# Designing a nanobody against a Sphingomonas copper-binding protein

The target is a copper-binding protein from Sphingomonas, or possibly one domain of it. Its site combines β-strands with neighbouring loops, presenting methionines, threonines and a few charged side chains.

Target sequence: MTTKSIIIAGTALLLAPGSTTAWAQSAKPAAAAKVGTGAGTITALDTRAGTVTIKHGAIPAIGWPAMTMTFRASPPTLLKNLRTGQRVGFTAKAQGMNAEVTAIRPQ

Starting nanobody: QVQLVESGGGLVQAGGSLRLSCTASGRTSDLMVVAWFRQAPGKERDRVSAIFLESGFAWYHDSVKGRFTISRDNAKNTVYLQMNSLKPEDTAVYYCAAYKKGTYIGFDTIDYWGQGTQVTVSS

Folding the sequences together gives this model.
């Protein structure tokens, strides 16, 4: 678990690579994860990062309006054989603003 | 590239209000989300609020929900954080941060940071 996290601007320095077991958000109460089904069009894929950007309709179960969001795929292999421009149905899992797709398929 | 400049910080008595501004310059059309973070003395940096620039959809940390309001003026490339009912525990350096289109929204994936503005709430 490396601190590849780079947070720097002006007077703040890089968070050093030295990582312990404690991270910035480890002590706070976690927001409950919400799960919902969405549909939309893939506008970008980054298979190295395991992310997919989807312009999707509303996802009422997680409280999201129609918008464009970048999701991590869990697992990343879900993105194999997908292409920009495809219309997809997907299952989203959101915790705060952290967004994952756990299922995704062409429609 | 994008530059973010915060303003509006200062000293205020508990119960008071402040409005922070974050103005973006450069390739601002690349931006998708602007967020406010804060770092209190001796604490880790935490995300306070964020807004999606296209949709206007806003997110708030539970500790500020109902007291803080994030908004944007896309014509001025500016995002505001209206902070009402301020408490001493809101004392922190507040940072503007931005995510580009296509970036996963995480704490370690911020594309641009401002330099920060100090907010001090006295009792």
């Amino acid at each position: 678990m490396t601190t590849k996290s780079i947070i720097i601007a002006g007077t703040a320095l890089l968070l050093a690579p030295g990582s312990t077991t404690a991270w910035a958000q480890s002590a706070k109460p976690a927001a409950a994860a919400k799960v919902g089904t969405g549909a939309g069009t893939i506008t970008a894929l980054d298979t190295r990062a395991g992310t997919v950007t989807i312009k999707h309709g509303a996802i009422p179960a997680i409280g999201w309006p129609a918008m464009t969001m970048t999701f991590r795929a869990s697992p990343p292999t879900l993105l194999k054989n997908l292409r920009t421009g495809q219309r997809v149905g997907f299952t989203a899992k959101a915790q705060g603003m952290n967004a994952e797709v756990t299922a995704i398929r062409p429609q | 590239q994008v530059q973010l400049v915060e303003s509006g910080g200062g000293l205020v008595q508990a119960g008071g209000s402040l409005r922070l501004s974050c103005t973006a310059s450069g390739r601002t059309s690349d931006l998708m989300v602007v967020a406010w973070f804060r770092q209190a003395p001796g604490k880790e940096r935490d995300r306070v609020s964020a807004i999606f620039l296209e949709s206007g959809f806003a997110w708030y940390h539970d500790s500020v929900k109902g007291r803080f309001t994030i908004s944007r003026d896309n014509a001025k490339n500016t995002v505001y954080l209206q902070m009402n009912s301020l408490k001493p525990e809101d004392t922190a350096v507040y940072y503007c941060a931005a995510y580009k289109k296509g970036t996963y929204i995480g704490f370690d994936t911020i594309d641009y940071w401002g330099q920060g503005t100090q907010v001090t709430v006295s009792s």

Residues are numbered sequentially along each chain, not by an antibody scheme. All structures and binding effects here, however plausible, are computed rather than measured.

In the starting model, the binder's CDR2 residues Ala50, Phe52 and Trp59 gather around target Met97, with Phe52 also reaching Met67 and Met69. Binder Phe57 lies against target Trp64, Pro65 and Met67, while CDR3 meets the strands. Each design mutates the best design so far and is compared with it.

## The CDR3 tip and the target strands

Ile105Gln is predicted to impair binding severely. Binder Ile105 rests against target Met69 and Met97, whereas the glutamine design cannot be placed reliably. A polar amide is probably a poor partner for these hydrophobic side chains.

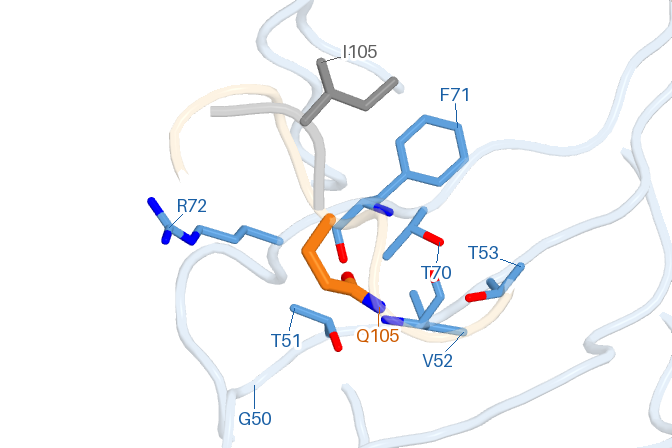
Ile105Gln overlaid on the earlier pose near target Thr70, Phe71 and Arg72, with the old side chain gray, the new one orange and target residues blue. Each close-up shows one of several predicted models, with close polar atoms joined by dashes; a bond that most other predictions lack is treated as absent in the text.

Tyr104Phe underperforms in silico by a wide margin. Binder Tyr104 lies against target Thr70, Arg72 and Ala99; phenylalanine keeps the threonine and arginine but loses Ala99 as the pose shifts. Only a hydroxyl has been removed, so that group may help seat the ring, although no hydrogen bond from it is evident.

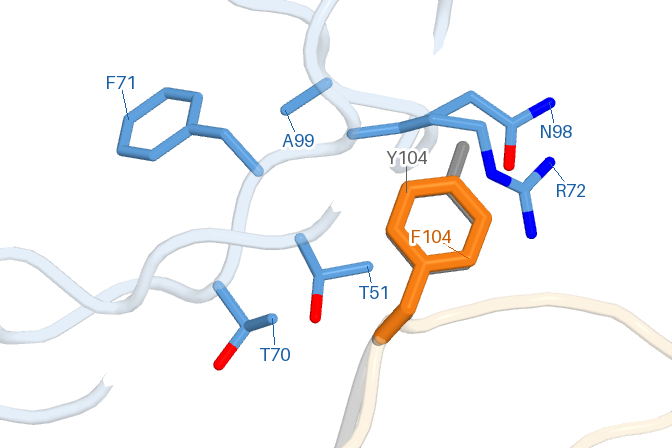
Tyr104Phe beside target Thr70, Arg72 and Ala99.

With Gly102Thr+Tyr104Asp, predicted affinity is far lower. Binder Gly102 makes a backbone hydrogen bond to target Thr70, and Tyr104 supplies a broad packing surface, but the mutant has no dependable pose. Losing the ring is a plausible cause, though the threonine may contribute.

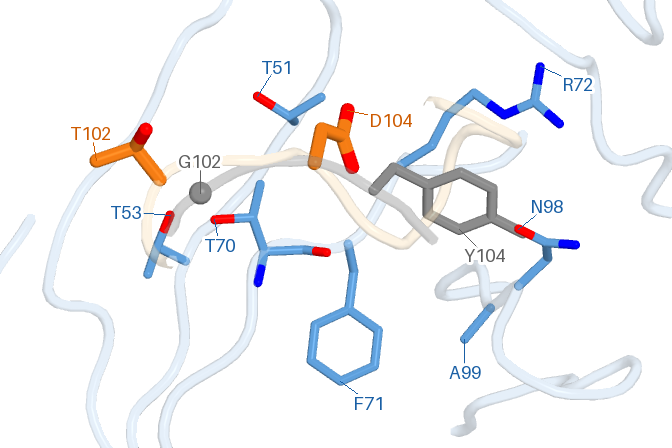
Gly102Thr+Tyr104Asp near target Thr53, Thr70 and Arg72.

Gly102Asn is predicted to improve binding and becomes the best design so far. In place of glycine's backbone bond to target Thr70, asparagine touches Ala44 and hydrogen-bonds to Thr53. Its short amide seems well matched to this small, partly polar patch. Binder Tyr104 leaves Thr70 and now lies against target Arg72, Asn98 and Ala99.

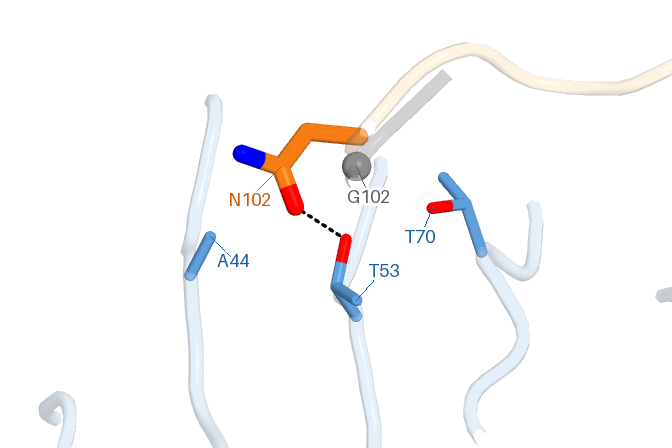
Gly102Asn with target Ala44, Thr53 and Thr70.

Ile105Leu is predicted to be tolerated, with essentially no change. In the Asn102 background, binder Ile105 touches only target Met97, while leucine reaches Met69 too. Similar size and hydrophobicity probably explain the easy exchange, but without a gain it is not kept.

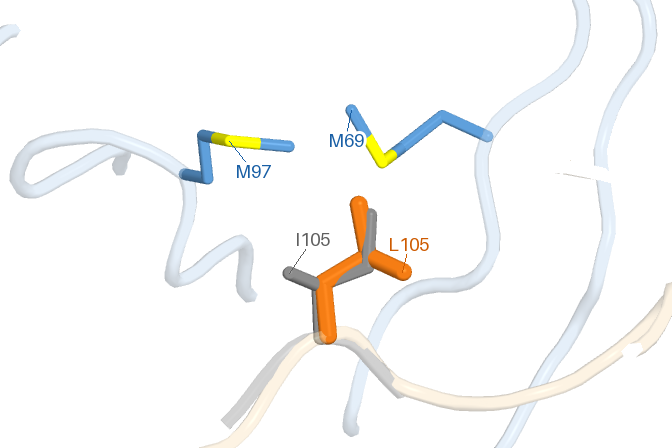
Ile105Leu beside target Met69 and Met97.

The modelled interaction gets much weaker with Asn102Asp+Tyr104Arg. No reliable pose remains to replace the binder's hydrogen bond to target Thr53 or its ring packing at Arg72. Aspartate cannot donate a hydrogen bond as asparagine can, and the new arginine might repel Arg72; either could be responsible.

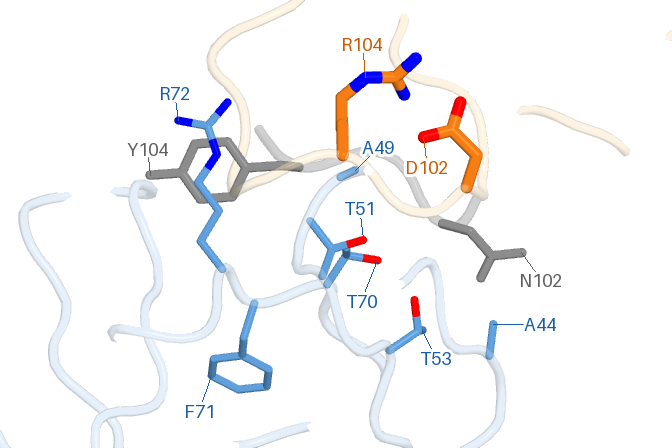
Asn102Asp+Tyr104Arg overlaid on the earlier pose near target Ala44, Thr53 and Arg72.

Tyr104Glu+Ile105Met is predicted to be highly damaging. It replaces the binder side chains that meet target Arg72, Asn98, Ala99 and Met97, and the complex becomes uncertain. Glutamate could in principle pair with Arg72, but it lacks tyrosine's flat surface. The methionine's own effect cannot be separated.

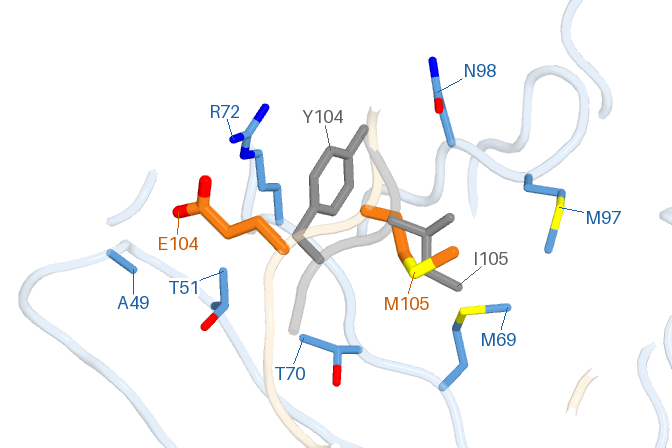
Tyr104Glu+Ile105Met overlaid on the earlier pose near target Met69, Arg72 and Met97.

## The CDR3 flanks and the methionine patch

Phe107Ala leaves predicted affinity about the same and is not retained. Binder Phe107 touches target Trp23 in the starting model, but by now has no stable partner, and neither does alanine. The pose shifts, and binder framework residue Arg47 gains a hydrogen bond to target Asn98. The phenyl ring appears dispensable.

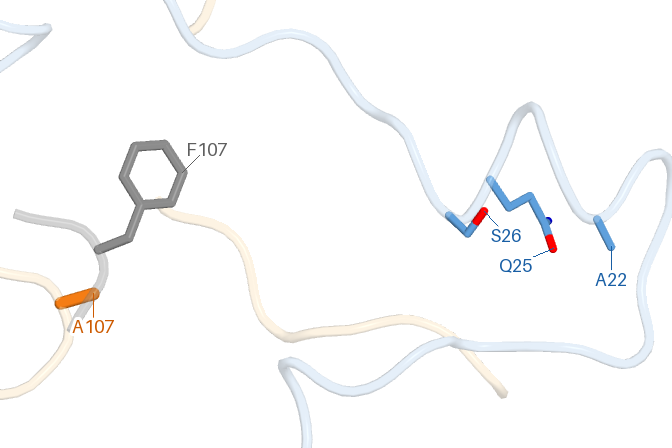
Phe107Ala near target Ala22, Gln25 and Ser26.

Ile105Arg+Phe107Leu strongly underperforms in silico. Binder Ile105's contact with target Met97 gives way to an unresolved pose. Since position 107 accepts alanine, the likelier cause is the long, charged arginine facing methionines.

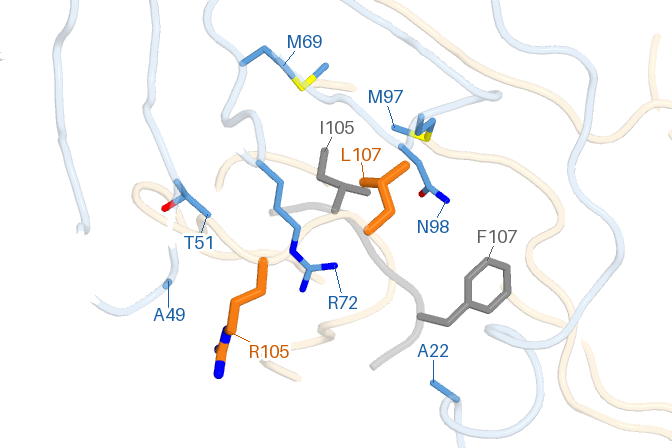
Ile105Arg+Phe107Leu overlaid on the earlier pose near target Ala22, Met69 and Met97.

For Phe57Met+Ile105Thr, predicted affinity is again much lower, and no trustworthy pose emerges. The binder loses both the ring against target Trp64, Pro65 and Met67 and the isoleucine against Met97. Flexible methionine and smaller, polar threonine may each cover these hydrophobic surfaces less well.

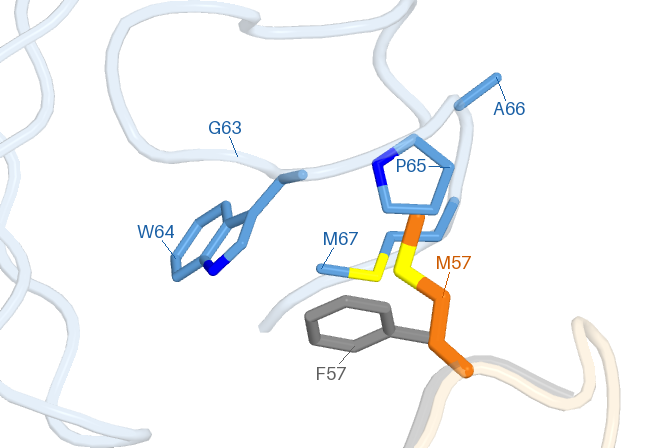
Phe57Met overlaid on the earlier pose near target Trp64, Pro65 and Met67.

Ile105Leu+Phe107Asp outperforms the best design so far in silico and replaces it. Leucine adds target Met69 to the Met97 contact, while aspartate, like phenylalanine, has no lasting partner. The pose shifts and binder Arg47 bonds to target Asn98. Leucine alone makes no predicted difference, nor does Phe107Ala with the same Arg47 bond, so the gain probably needs the aspartate, alone or together with leucine.

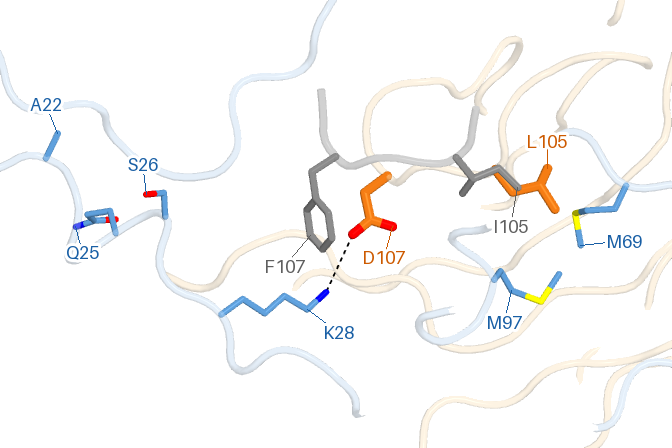
Ile105Leu+Phe107Asp with target Gln25, Lys28, Met69 and Met97.

Asp111Tyr is predicted to impair binding. Neither side chain at this CDR3 position touches the target consistently, so the contacts offer no explanation. The aspartate may instead support the loop's shape.

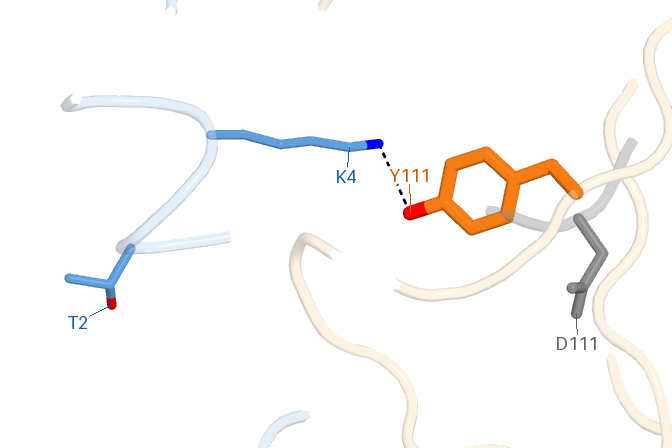
Asp111Tyr near target Thr2 and Lys4.

With Phe57Leu+Asp108Gly, the modelled interaction gets weaker. Leucine still meets target Trp64, Pro65 and Met67, and binder position 108 has no stable contact before or after. However, the pose shifts: binder Tyr104 trades target Asn98 and Ala99 for Thr70, and the Arg47 hydrogen bond disappears. A smaller side chain at 57 or a looser CDR3 could each cause this.

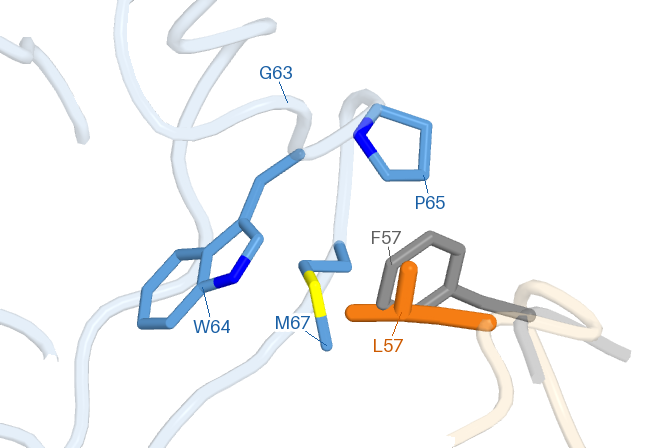
Phe57Leu beside target Trp64, Pro65 and Met67.

Lys100Arg+Asp111Leu also lowers predicted affinity. Neither binder position holds a target contact before or after, yet binder Arg47 loses target Asn98, Phe52 loses Met67 and Leu105 loses Met69. The effect seems indirect, and it fits a supporting role for Asp111 without isolating one.

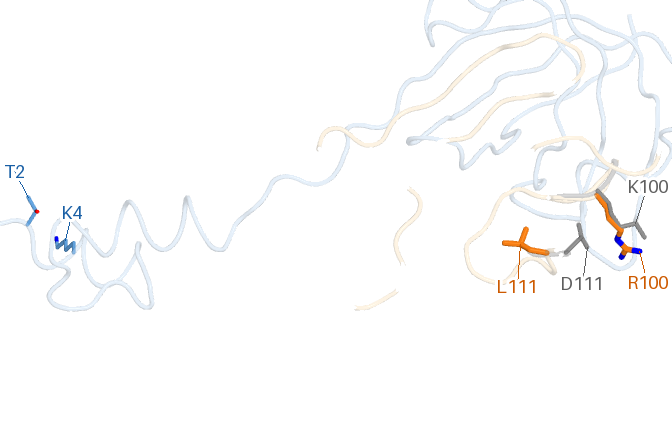
Lys100Arg+Asp111Leu near target Thr2 and Lys4.

Thr103Trp is predicted to be very damaging. Binder Thr103 only grazes target Thr70, whereas tryptophan touches Ala49 and makes a backbone hydrogen bond to Thr70. In the shifted pose, binder Tyr104 gains target Phe71 and a hydrogen bond to Arg72 but loses Asn98, while binder Phe57 loses Met67 and Asn102 loses Ala44. The bulky ring apparently makes new contacts at the expense of more useful ones.

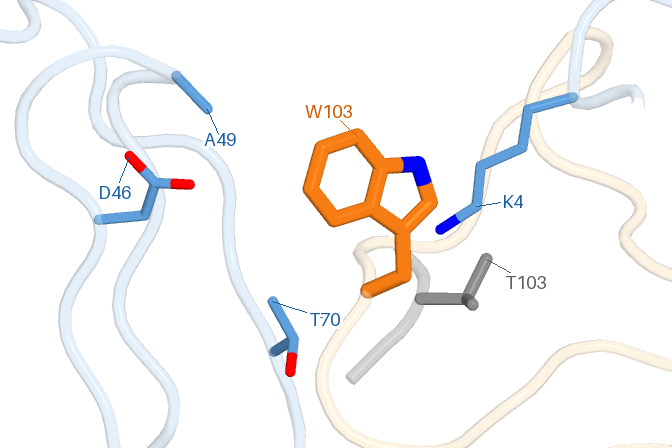
Thr103Trp with target Asp46, Ala49 and Thr70.

## CDR1, CDR2 and the rim of the site

Met32Ala+Ala58Thr is predicted to be advantageous, and both mutations are carried forward. Binder Met32 in CDR1 brushes target Thr68 and Thr70, while alanine makes no persistent contact. Position 58 in CDR2 has none in either form. The contacts do not explain the gain; relieved crowding or better loop support is possible, and neither mutation can be credited alone.

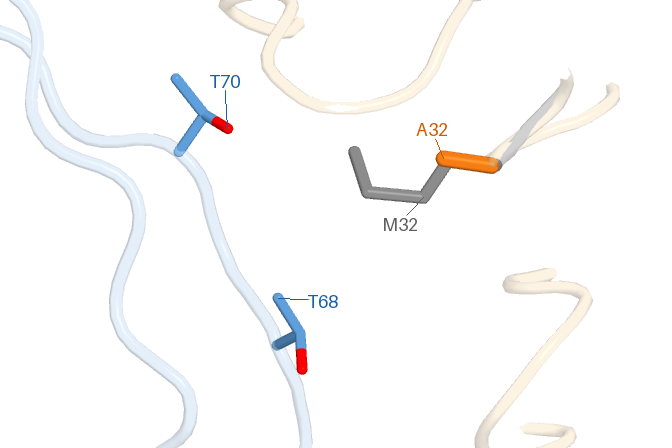
Met32Ala near target Thr68 and Thr70.

Ser55His+Phe57Tyr is predicted to be neutral and is not adopted. Binder Ser55 just reaches target Ala66 and Met67; histidine settles against Met67, but binder Phe52 loses that contact, perhaps cancelling any benefit. Tyrosine keeps phenylalanine's contacts with target Trp64, Pro65 and Met67, suggesting room for a hydroxyl.

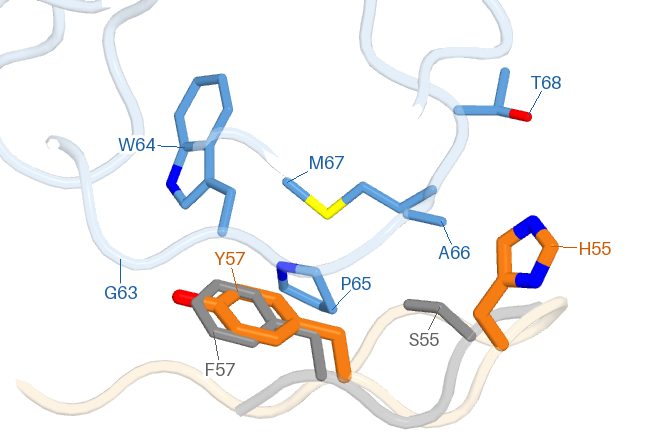
Ser55His+Phe57Tyr beside target Trp64, Pro65, Ala66 and Met67.

Predicted affinity falls sharply with Thr103Tyr+Leu105Val, which yields no credible pose. Tyrosine puts another large ring where binder Thr103 skims target Thr70, and valine may be too short to span target Met69 and Met97 as leucine does. Either change could account for the loss.

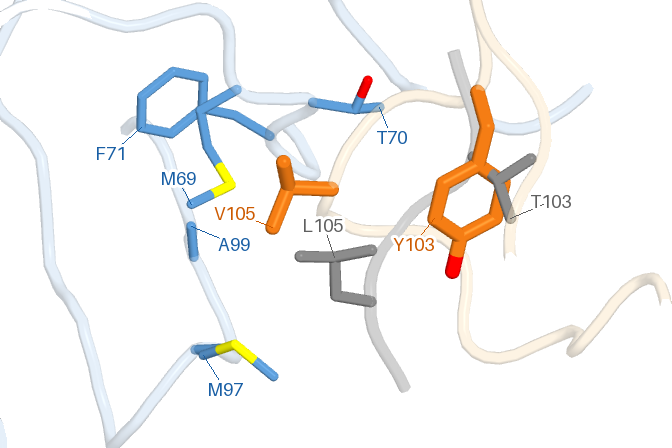
Thr103Tyr+Leu105Val overlaid on the earlier pose near target Met69, Thr70 and Met97.

Glu54Tyr+Thr103Asp makes the modelled interaction far weaker, leaving the binder's placement uncertain. It removes the glutamate that hydrogen-bonds to target Thr68 and puts a charge at binder position 103, beside target Thr70. Both are plausible liabilities, and their effects are not separated.

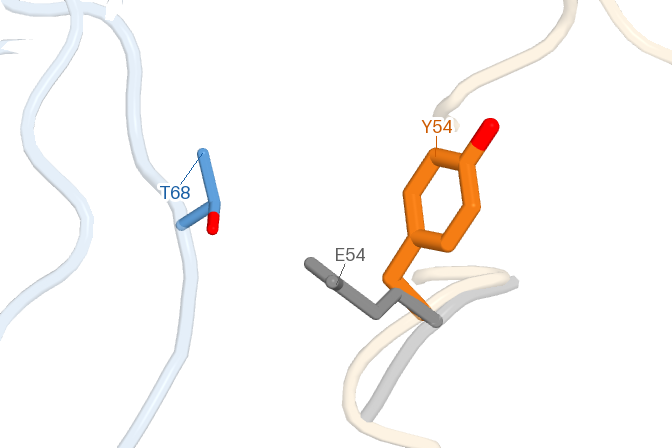
Glu54Tyr overlaid on the earlier pose near target Thr68.

## The assembled interface

The best design overall carries Met32Ala+Ala58Thr+Gly102Asn+Ile105Leu+Phe107Asp. It far outperforms the starting nanobody in silico, and its interface is predicted with confidence.

Final sequence: QVQLVESGGGLVQAGGSLRLSCTASGRTSDLAVVAWFRQAPGKERDRVSAIFLESGFTWYHDSVKGRFTISRDNAKNTVYLQMNSLKPEDTAVYYCAAYKKNTYLGDDTIDYWGQGTQVTVSS

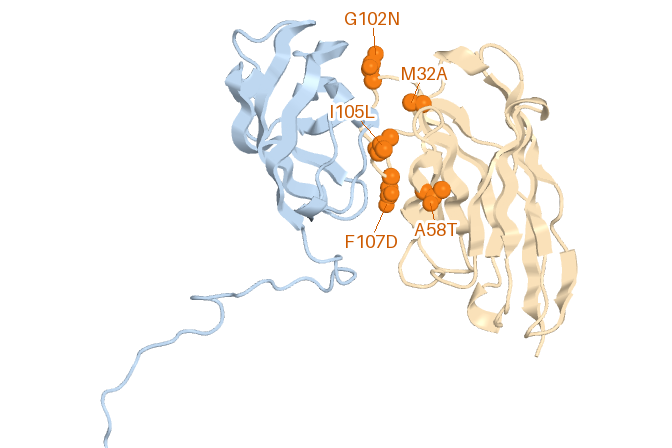
The final complex, with the target pale blue, the binder pale orange and side chains that differ from the start as orange spheres.

The predictions favor hydrophobic cover over the target's methionines. Binder Phe52 spans Met67, Met69 and Met97, while Ala50 and Trp59 help surround Met97. Binder position 105 suits leucine or isoleucine, and position 57 suits phenylalanine, or probably tyrosine, against target Trp64 and Pro65.

Around this core, the models favor asparagine at binder position 102 for target Thr53, and tyrosine at 104 against Arg72, Asn98 and Ala99. Binder Glu54 hydrogen-bonds to target Thr68, and the framework contributes too, with Arg47 bonding to target Asn98 and Asp46 forming a salt bridge with target Lys28. Away from stable contacts, the best design has aspartates at 107 and 111, with Ala32 and Thr58 supported only as a pair.

The predictions argue against polar or charged side chains at binder position 105, bulky rings at 103, and replacing Tyr104, even with phenylalanine. They favor additional contacts only when the existing fit across the methionines and strands is preserved.